Client: How does an antibody grip a surface that mixes aromatic rings, small nonpolar side chains and charges of both signs? That is the problem at this site on the HTH hxlR-type domain-containing protein from Levilactobacillus brevis.

Target: MEPTIHGLQEIQALISSPVQWQVLLQLSEYPVTTRDLRQRVTSGCLPWALLRLWQHQLIWRRADEQWALTATGATLRPILQAIQTCTDQKGGTNS

Starting antibody Fv: VH: QVQLVQSGAEVKKPGASVKVSCKASGYTFTNYWIHWVRQAPGQGLEWMGYISPRTGYTKYNEKFKGKATMTSDTSASTAYMELSSLRSDDTAVYYCAREDDFTGLYLAYWGQGTTVTVSS VL: DIVMTQSPSTLSASVGDRVTITCKASQSINNNLAWYQQKPGKAPKLLISDASSLQSGVPSRFSGSGSGTEFTLTISSLQPDDFATYFCQQFNFDTITFGQGTKLEIK

Structure prediction before any mutation:
């Protein structure tokens, strides 16, 4: 089992900005339109972030104009879930 | 607990039409596509198309253009597929299926199927 | 159009056997491949997504592998509940194609 250091370097090369991570977090729940992403990810870098994620095959544009994770992008869901847990952490882990 | 509950079996004569319903529950209906899949007796699975309930956008397998019409009613959380000008080779089980939660690449949730029998 | 070709079409095996079902795509689909199990009179059930990711509740004797154009579904020790028809599926971001199916029968 290879150590995660190479995996982290690979992820950092693919996802180099906070705006890209914010987009991936939004898409980790369900597909979202560009319009809705603009309201949730209020950054002038959003078009660039979408382009980069698309170029790296982490997201795809659906025929109804929503964005969704690719299978490759979905492999990041454990990391995305951990980020969400850390930002929501207030003490408890239960419902 | 995502559920897709389809309408009951139908027996039709050639030339008639049938409308199969697929009622969704346990999630926000407009967030996900609904696909339709056909299985003739003893045969494999054939993808027929999908509908986006949010926009009404549809995509049909070329084989079923003109035969199938997919619609949805967001107020009833229900997708529909109508088959027109039925022939005996339209006899099959018809499934609705919802895409997976995140990618939209897979069919994670399936209805129980609706048997449509076309006989003279 | 991406054609999905499964082999074999029918596979006879005994409880306890290790079985392998192959699915070939006519062009690369990366790891965008799913496997479904269907028992007679029942809807298909998603077993594996992303070529190798087991769905919740799927026994660990099932495994998937492959990328690009060639994919396998393996059952490491066949159980009576595993006799069914198995389908592979791809989605090329436009249309879905299923393999023709592999019927796994008791020997």
């Amino acid at each position: 089992m290879e150590p995660t250091i190479h995996g982290l370097q690979e992820i950092q090369a693919l996802i180099s900005s906070p705006v890209q991570w914010q987009v991936l977090l939004q898409l980790s729940e369900y597909p979202v339109t560009t319009r809705d992403l603009r309201q949730r990810v209020t950054s002038g870098c959003l078009p660039w972030a979408l382009l980069r994620l698309w170029q790296h095959q982490l997201i795809w544009r659906r025929a109804d104009e929503q964005w969704a994770l690719t299978a490759t992008g979905a492999t990041l869901r454990p990391i995305l879930q951990a980020i969400q847990t850390c930002t929501d952490q207030k003490g408890g882990t239960n419902s | 607990q995502v559920q897709l509950v389809q309408s009951g079996a139908e027996v039709k004569k050639p030339g008639a039409s049938v409308k199969v319903s697929c009622k969704a529950s346990g999630y926000t209906f407009t967030n996900y596509w609904i696909h339709w899949v056909r299985q003739a007796p003893g045969q494999g699975l054939e993808w027929m198309g999908y509908i986006s309930p949010r926009t009404g956008y549809t995509k049909y397998n070329e084989k079923f253009k003109g035969k199938a019409t997919m619609t949805s009613d967001t107020s009833a959380s229900t997708a529909y597929m109508e088959l027109s000008s039925l022939r005996s080779d339209d006899t099959a089980v018809y499934y609705c299926a919802r895409e997976d939660d995140f990618t939209g690449l897979y069919l994670a949730y399936w209805g129980q199927g609706t048997t449509v029998t076309v006989s003279s | 159009d991406i054609v999905m070709t499964q082999s074999p079409s029918t596979l006879s095996a005994s409880v306890g056997d290790r079985v392998t079902i192959t699915c070939k795509a006519s062009q690369s689909i990366n790891n965008n491949l799913a496997w479904y199990q269907q028992k007679p009179g029942k809807a298909p059930k998603l077993l594996i997504s992303d070529a190798s990711s087991l769905q919740s509740g799927v026994p660990s004797r099932f495994s998937g592998s492959g990328s690009g154009t060639e994919f396998t579904l393996t059952i490491s020790s066949l159980q009576p509940d595993d006799f069914a028809t198995y389908f592979c599926q791809q989605f090329n971001f436009d249309t879905i194609t299923f393999g023709q199916g592999t019927k796994l029968e008791i020997k």

Consultant: It has to cover the nonpolar parts while giving buried polar groups a partner. Every structure and outcome here is computed from modelled complexes, not measured. HC and LC mark the binder's heavy and light chains, each numbered sequentially rather than by an antibody scheme.

Client: Take HC S52T, Y57D and Y106L together. HC Ser52 hydrogen-bonds to target Asp64, HC Tyr57 lies against target Ala63 and Asp64, and HC Tyr106 grazes target Ala71. Should I worry about binding?

Consultant: Yes, it is predicted to worsen, so the starting design stays. No reliable pose emerges. A new carboxylate may repel target Asp64, but the three effects cannot be separated.

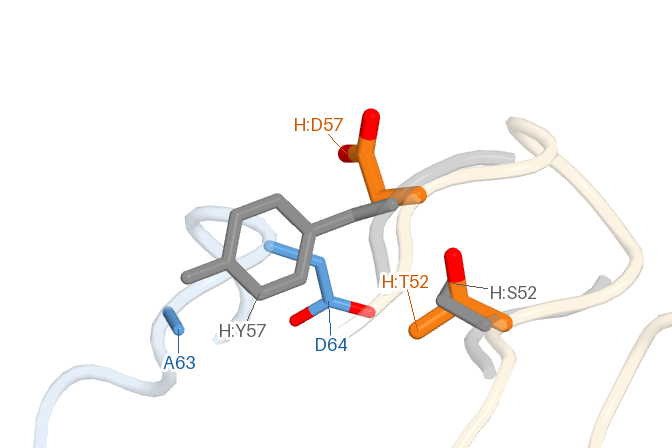
HC Y57D and S52T overlaid on the earlier pose near target Ala63 and Asp64, with old side chains gray, new ones orange and target residues blue. These views use one predicted model apiece and draw its polar contacts as dashes; a bond that most other predictions lack is treated as absent in the text.

Client: LC Phe91 rests against target Trp60. Does the LC F91V mutant hold on more tightly?

Consultant: Seemingly not; its predicted grip loosens greatly. Its placement is uncertain, but valine is probably too short to replace the contact between two aromatic rings.

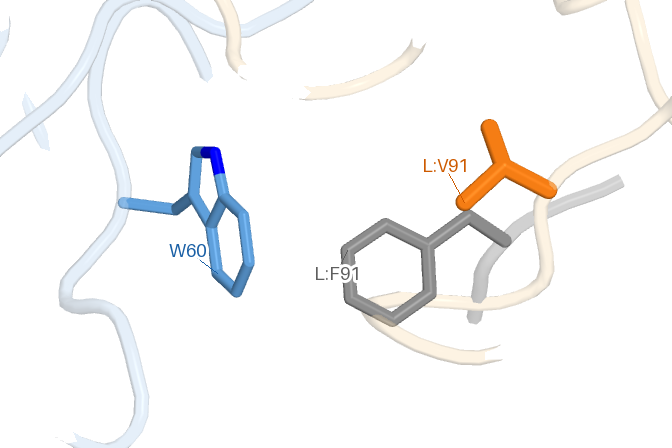
LC F91V beside target Trp60.

Client: HC Trp33 touches target Trp60 and Arg62 and hydrogen-bonds to Asp64, while HC Phe102 meets target Ser28, Glu29 and Arg77. Claim: HC W33L with F102K makes a better binder. Agree or disagree?

Consultant: Disagree; predicted binding is far worse, with no dependable pose. Both substitutions remove broad rings, and the lysine may also be repelled by target Arg77.

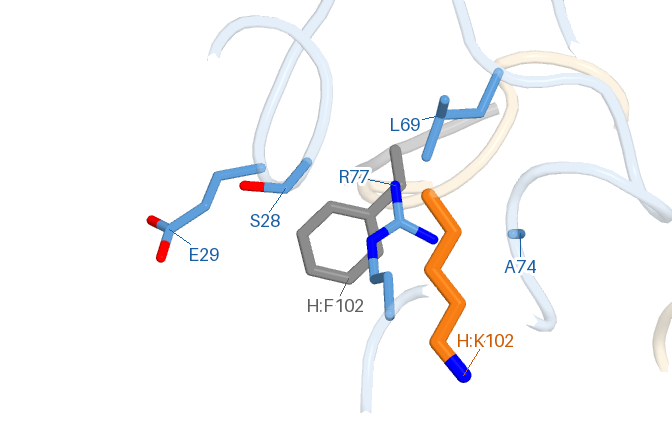
HC F102K among target Ser28, Glu29, Leu69, Ala74 and Arg77.

Client: HC Leu105, in CDR-H3, contacts target Trp60 and Ala71. What does HC L105V do to the strength of the complex?

Consultant: It weakens it, by prediction. The geometry is unresolved, though valine, while still nonpolar, may lack the reach to span both partners.

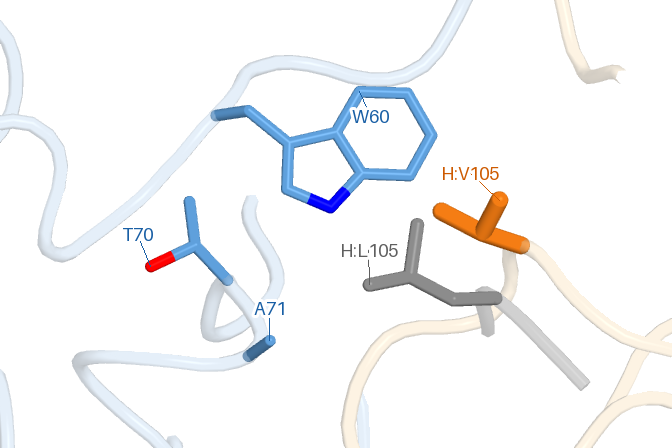
HC L105V near target Trp60, Thr70 and Ala71.

Client: HC Thr103 makes a backbone hydrogen bond to target Trp60 and leans on Leu69. Could HC T103I wreck binding?

Consultant: Yes, computed binding falls sharply, and no convincing arrangement is found. Isoleucine is bulkier and has no hydroxyl, so it may push the loop away from that backbone bond.

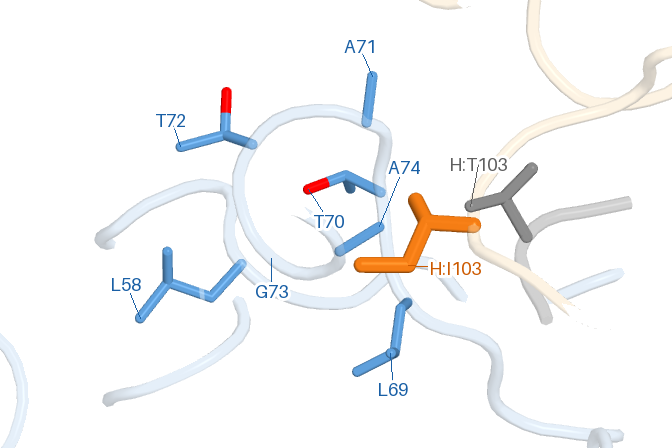
HC T103I overlaid on the earlier pose near target Leu58, Leu69, Ala71 and Ala74.

Client: HC W33Y changes only the tryptophan that meets target Trp60, Arg62 and Asp64. Does this mutant grip more tightly?

Consultant: Seemingly yes; predicted binding improves, making it the best design so far. HC Tyr33 keeps the contact with target Arg62 but gives up those with Trp60 and Asp64. The contacts alone do not explain the gain; perhaps the smaller ring fits more easily beside the arginine.

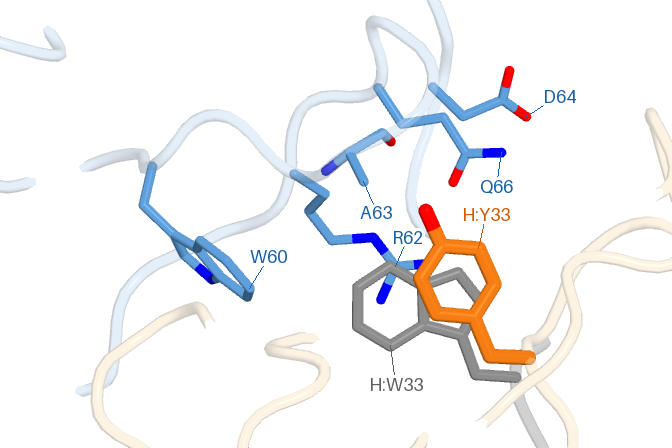
HC W33Y with target Trp60, Arg62 and Asp64.

Client: Building on that, combine HC Y33L, HC L105E and LC F93S. The tyrosine touches target Arg62, and the leucine and phenylalanine both touch target Trp60. Would you agree that this binds better?

Consultant: I disagree; it is predicted to bind far worse and has no settled pose. Plausibly target Trp60 loses nonpolar cover and gains an unwelcome charged neighbour, while Arg62 loses its aromatic partner.

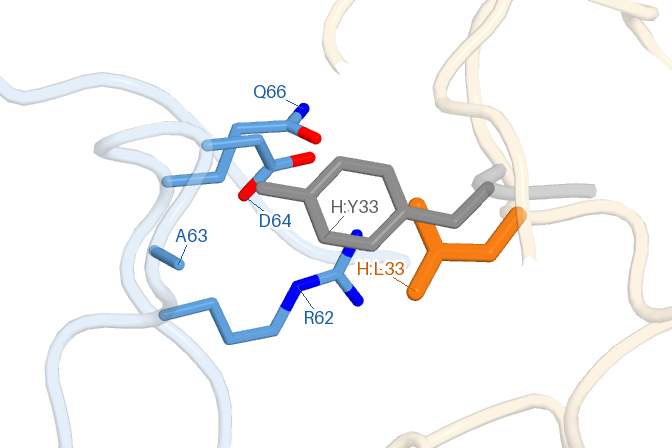
HC Y33L near target Arg62, Ala63, Asp64 and Gln66.

Client: HC Asn31 contacts target Tyr30, HC Ser52 hydrogen-bonds to target Asp64, and HC Gly104 skims target Trp60 and Arg62. What do HC N31W, S52K and G104F together do to the complex?

Consultant: They greatly weaken it in the model, leaving its geometry unclear. All three add bulk, so crowding is a likely cause, and the serine's hydroxyl is lost too.

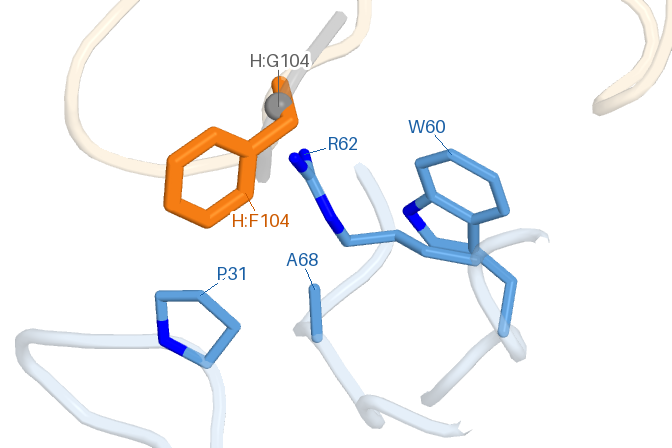
HC G104F among target Pro31, Trp60, Arg62 and Ala68.

Client: HC Y57R replaces the ring lying over target Ala63 and Asp64. Should I be concerned?

Consultant: Yes, binding is expected to worsen. HC Arg57 touches only target Ala63, and LC Phe93 loses its contact with target Trp60. No salt bridge to target Asp64 appears, which suggests that a flat ring serves better here than an opposite charge.

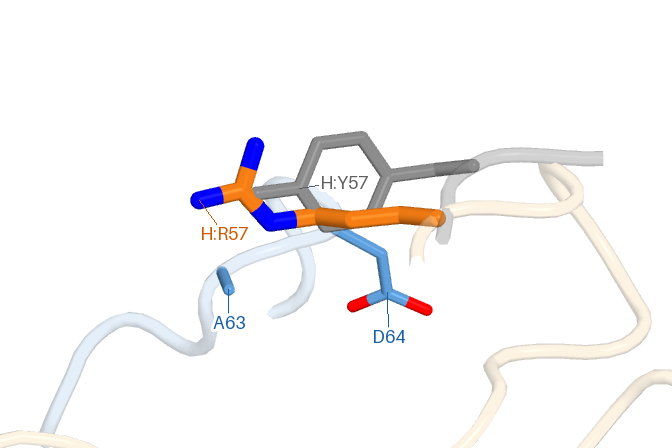
HC Y57R beside target Ala63 and Asp64.

Client: Consider HC N31Y, Y33L and F102I. The asparagine meets target Tyr30 and the tyrosine target Arg62. The phenylalanine touches target Ser28, Glu29 and Arg77, and its backbone hydrogen-bonds to that of target Leu69. Is the hold tighter?

Consultant: Seemingly not; the predicted hold loosens. HC Tyr31 adds a hydrogen bond to target Tyr30, HC Leu33 still reaches target Arg62, and HC Ile102 meets target Ser28, Leu69 and Arg77. However, HC Thr103, HC Leu105 and LC Asp50 stop packing against target Leu69, Trp60 and Ala71, respectively. Those losses may outweigh the new bond.

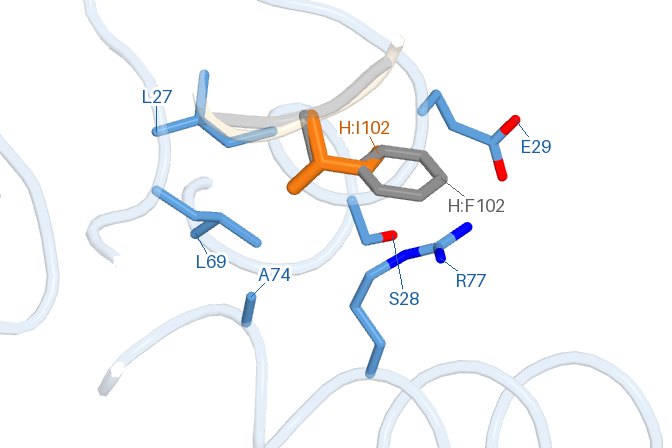
HC F102I with target Ser28, Glu29, Leu69 and Arg77.

Client: HC Y33W restores tryptophan beside target Arg62, and HC F102N removes the ring against target Ser28, Glu29 and Arg77. Claim: this pair beats the best design so far. Agreed?

Consultant: No, predicted binding is far worse, without a trustworthy pose. Tryptophan alone carries a smaller penalty, so the small, polar asparagine probably adds to the damage by covering less surface.

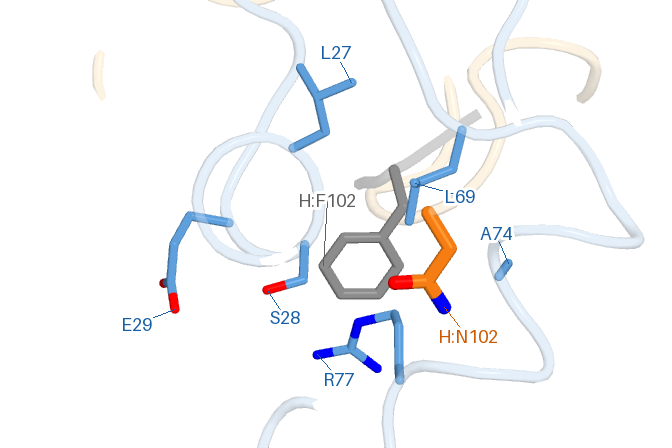
HC F102N overlaid on the earlier pose near target Ser28, Glu29, Leu69 and Arg77.

Client: HC Tyr32 sits against target Tyr30 and Pro31, HC Arg54 brushes target Thr33, Asp36 and Gln66, and HC Thr103 engages target Trp60 and Leu69. How do HC Y32W, R54K and T103S together affect the complex?

Consultant: They are predicted to weaken it severely. With no reliable structure, none can be singled out. Each keeps its chemical class, which hints that exact shape matters at one or more of these positions.

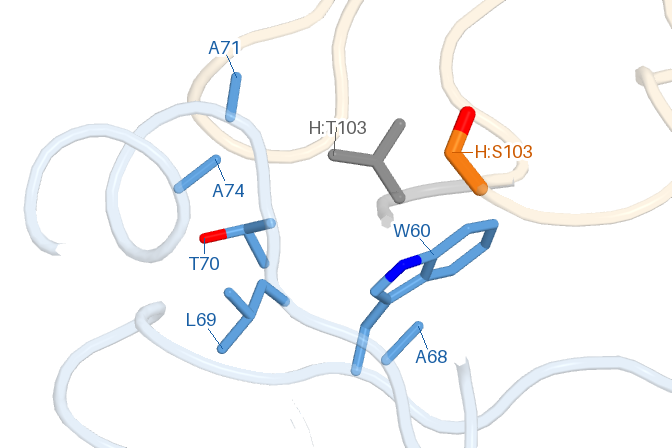
HC T103S near target Trp60, Leu69 and Ala71.

Client: HC N31Y, Y33L and F102K alter the residues facing target Tyr30, Arg62 and the Ser28, Glu29 and Arg77 patch, respectively. Is there cause for worry?

Consultant: Yes, modelled binding is far worse and the pose is uncertain. The otherwise identical mutant with HC Ile102 suffers less, so lysine seems the poorer fit, perhaps because it brings a charge near target Leu69 and Arg77.

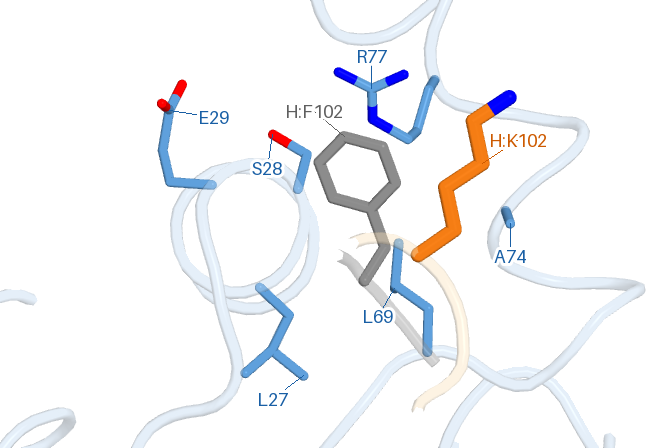
HC F102K overlaid on the earlier pose near target Glu29, Leu69 and Arg77.

Client: HC Y33L with S52G removes the ring on target Arg62 and a hydroxyl bonded to target Asp64. Does this mutant hold on better?

Consultant: Apparently not; its computed grip is much looser. New contacts cannot be assigned, but losing support at two nearby target residues may be too costly, and glycine may make CDR-H2 floppier.

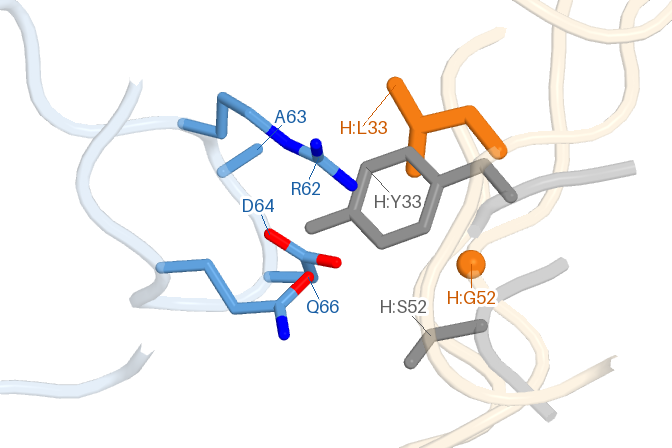
HC Y33L and S52G near target Arg62, Ala63, Asp64 and Gln66.

Client: HC Y33D puts an acid in place of the ring against target Arg62. Suppose I claim that it binds better?

Consultant: I would disagree; it is predicted to bind far worse, with no clear pose. Aspartate could attract arginine, but it offers little packing surface and may be repelled by target Asp64 and by HC Glu99, the arginine's salt-bridge partner in the starting design.

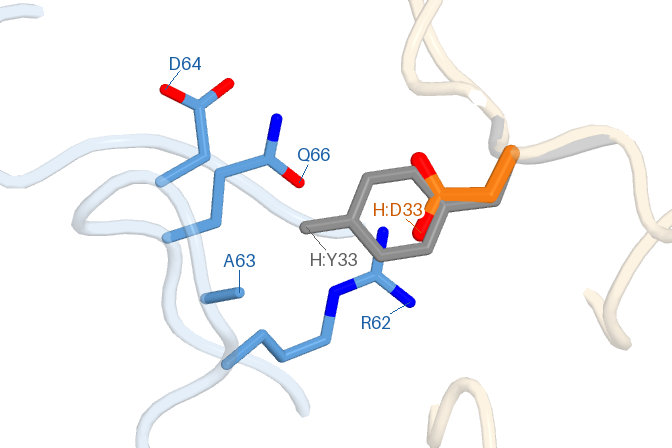
HC Y33D overlaid on the earlier pose near target Arg62 and Asp64.

Client: HC Asn31 touches target Tyr30, while HC Thr55 both presses against and hydrogen-bonds to target Asp64. What do HC N31Y and T55S do to the complex?

Consultant: They are predicted to strengthen it, and both join HC Tyr33 in the best design so far. HC Tyr31 lies against target Tyr30 and hydrogen-bonds to it, while HC Ser55 keeps only the hydrogen bond to target Asp64. The added bond may help, though neither substitution is assessed alone.

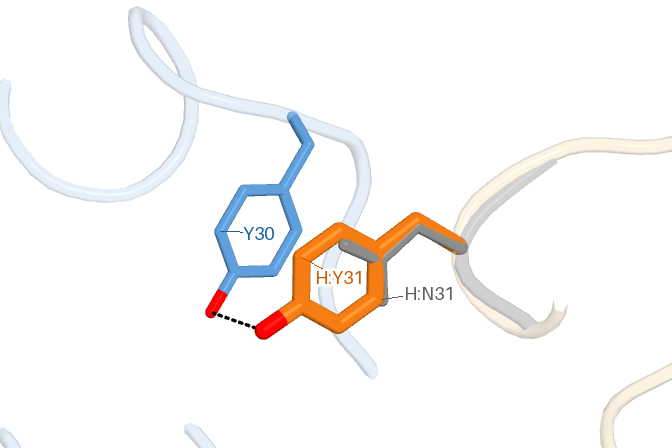
HC N31Y beside target Tyr30.

Client: From there, take HC S55T, D101Y and F102I. The serine bonds to target Asp64, and the aspartate hardly reaches target Glu29, Tyr30 and Pro31. The phenylalanine contacts target Ser28, Glu29 and Arg77, with a backbone bond to Leu69. Should I fear for binding?

Consultant: No, it is predicted to improve, so all three are kept. The pose shifts. HC Tyr101 hydrogen-bonds to the backbone of target Leu27 and Leu69, and nestles among those two, Glu29, Tyr30, Pro31 and Ala68. HC Ile102 meets target Leu69, Thr70 and Ala74, with a backbone hydrogen bond to Arg62. HC Thr55 bonds to target Asp64 and rests against it and Gln66.

Elsewhere, HC Arg54 gains contact with target Gln66, and LC Asp94 with target Ala63. HC Tyr32 leaves target Pro31, while HC Tyr33 and Thr103 lose hydrogen bonds to target Ala63 and Trp60, respectively. Filling an underused patch plausibly outweighs these losses, but the credit belongs to the combination.

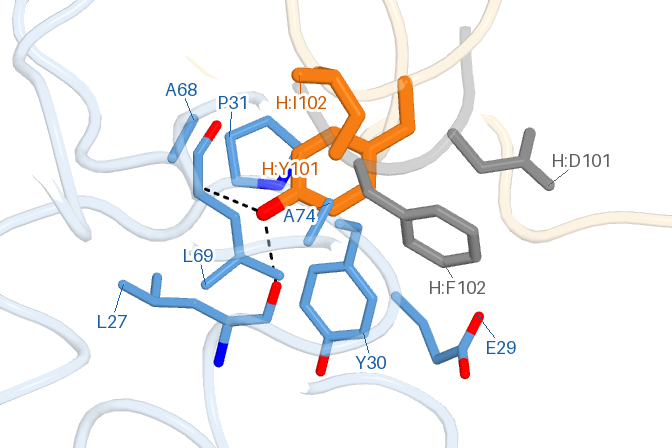
HC F102I and D101Y among target Leu27, Glu29, Tyr30, Pro31, Ala68, Leu69 and Ala74.

Client: Which design is best overall?

Consultant: That last mutant, which is predicted to bind far better than the start and has a confidently modelled interface. It carries HC N31Y, W33Y, D101Y and F102I, with threonine back at HC position 55.

Final design: VH: QVQLVQSGAEVKKPGASVKVSCKASGYTFTYYYIHWVRQAPGQGLEWMGYISPRTGYTKYNEKFKGKATMTSDTSASTAYMELSSLRSDDTAVYYCAREDYITGLYLAYWGQGTTVTVSS VL: DIVMTQSPSTLSASVGDRVTITCKASQSINNNLAWYQQKPGKAPKLLISDASSLQSGVPSRFSGSGSGTEFTLTISSLQPDDFATYFCQQFNFDTITFGQGTKLEIK

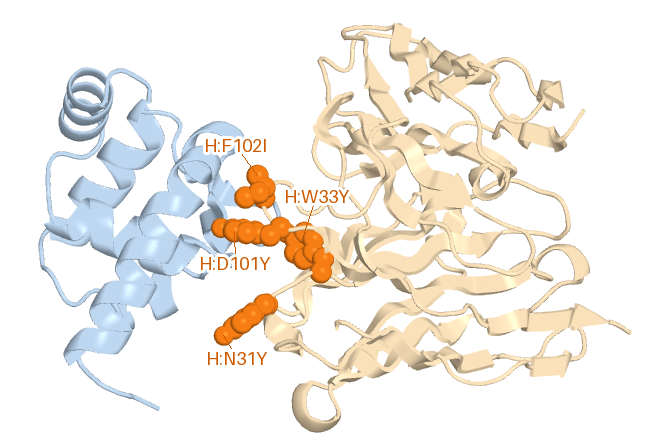
The whole final complex, with the target pale blue, the binder pale orange and side chains that differ from the start as orange spheres.

Client: So what does this target want from a binder?

Consultant: The predictions favor tyrosines at HC 31, 32 and 101 around target Tyr30, with HC Tyr101 also bonding to the target's backbone. Target Arg62 suits a tyrosine at HC 33 and a salt bridge from HC Glu99. Target Asp64 suits small hydroxyl side chains at HC 52 and 55 and a ring at HC 57, while HC Arg54 pairs with target Asp36. HC 102 does best with a nonpolar residue, although isoleucine features in a gain only alongside HC Tyr101.

They disfavor aspartate at HC 33, and leucine there appears only in weaker combinations. They also argue against charge at HC 57, lysine or asparagine at HC 102, and isoleucine at HC 103. Finally, avoid shortening LC Phe91 or HC Leu105 to valine, bearing in mind that their contacts with target Trp60 belong to the earlier pose.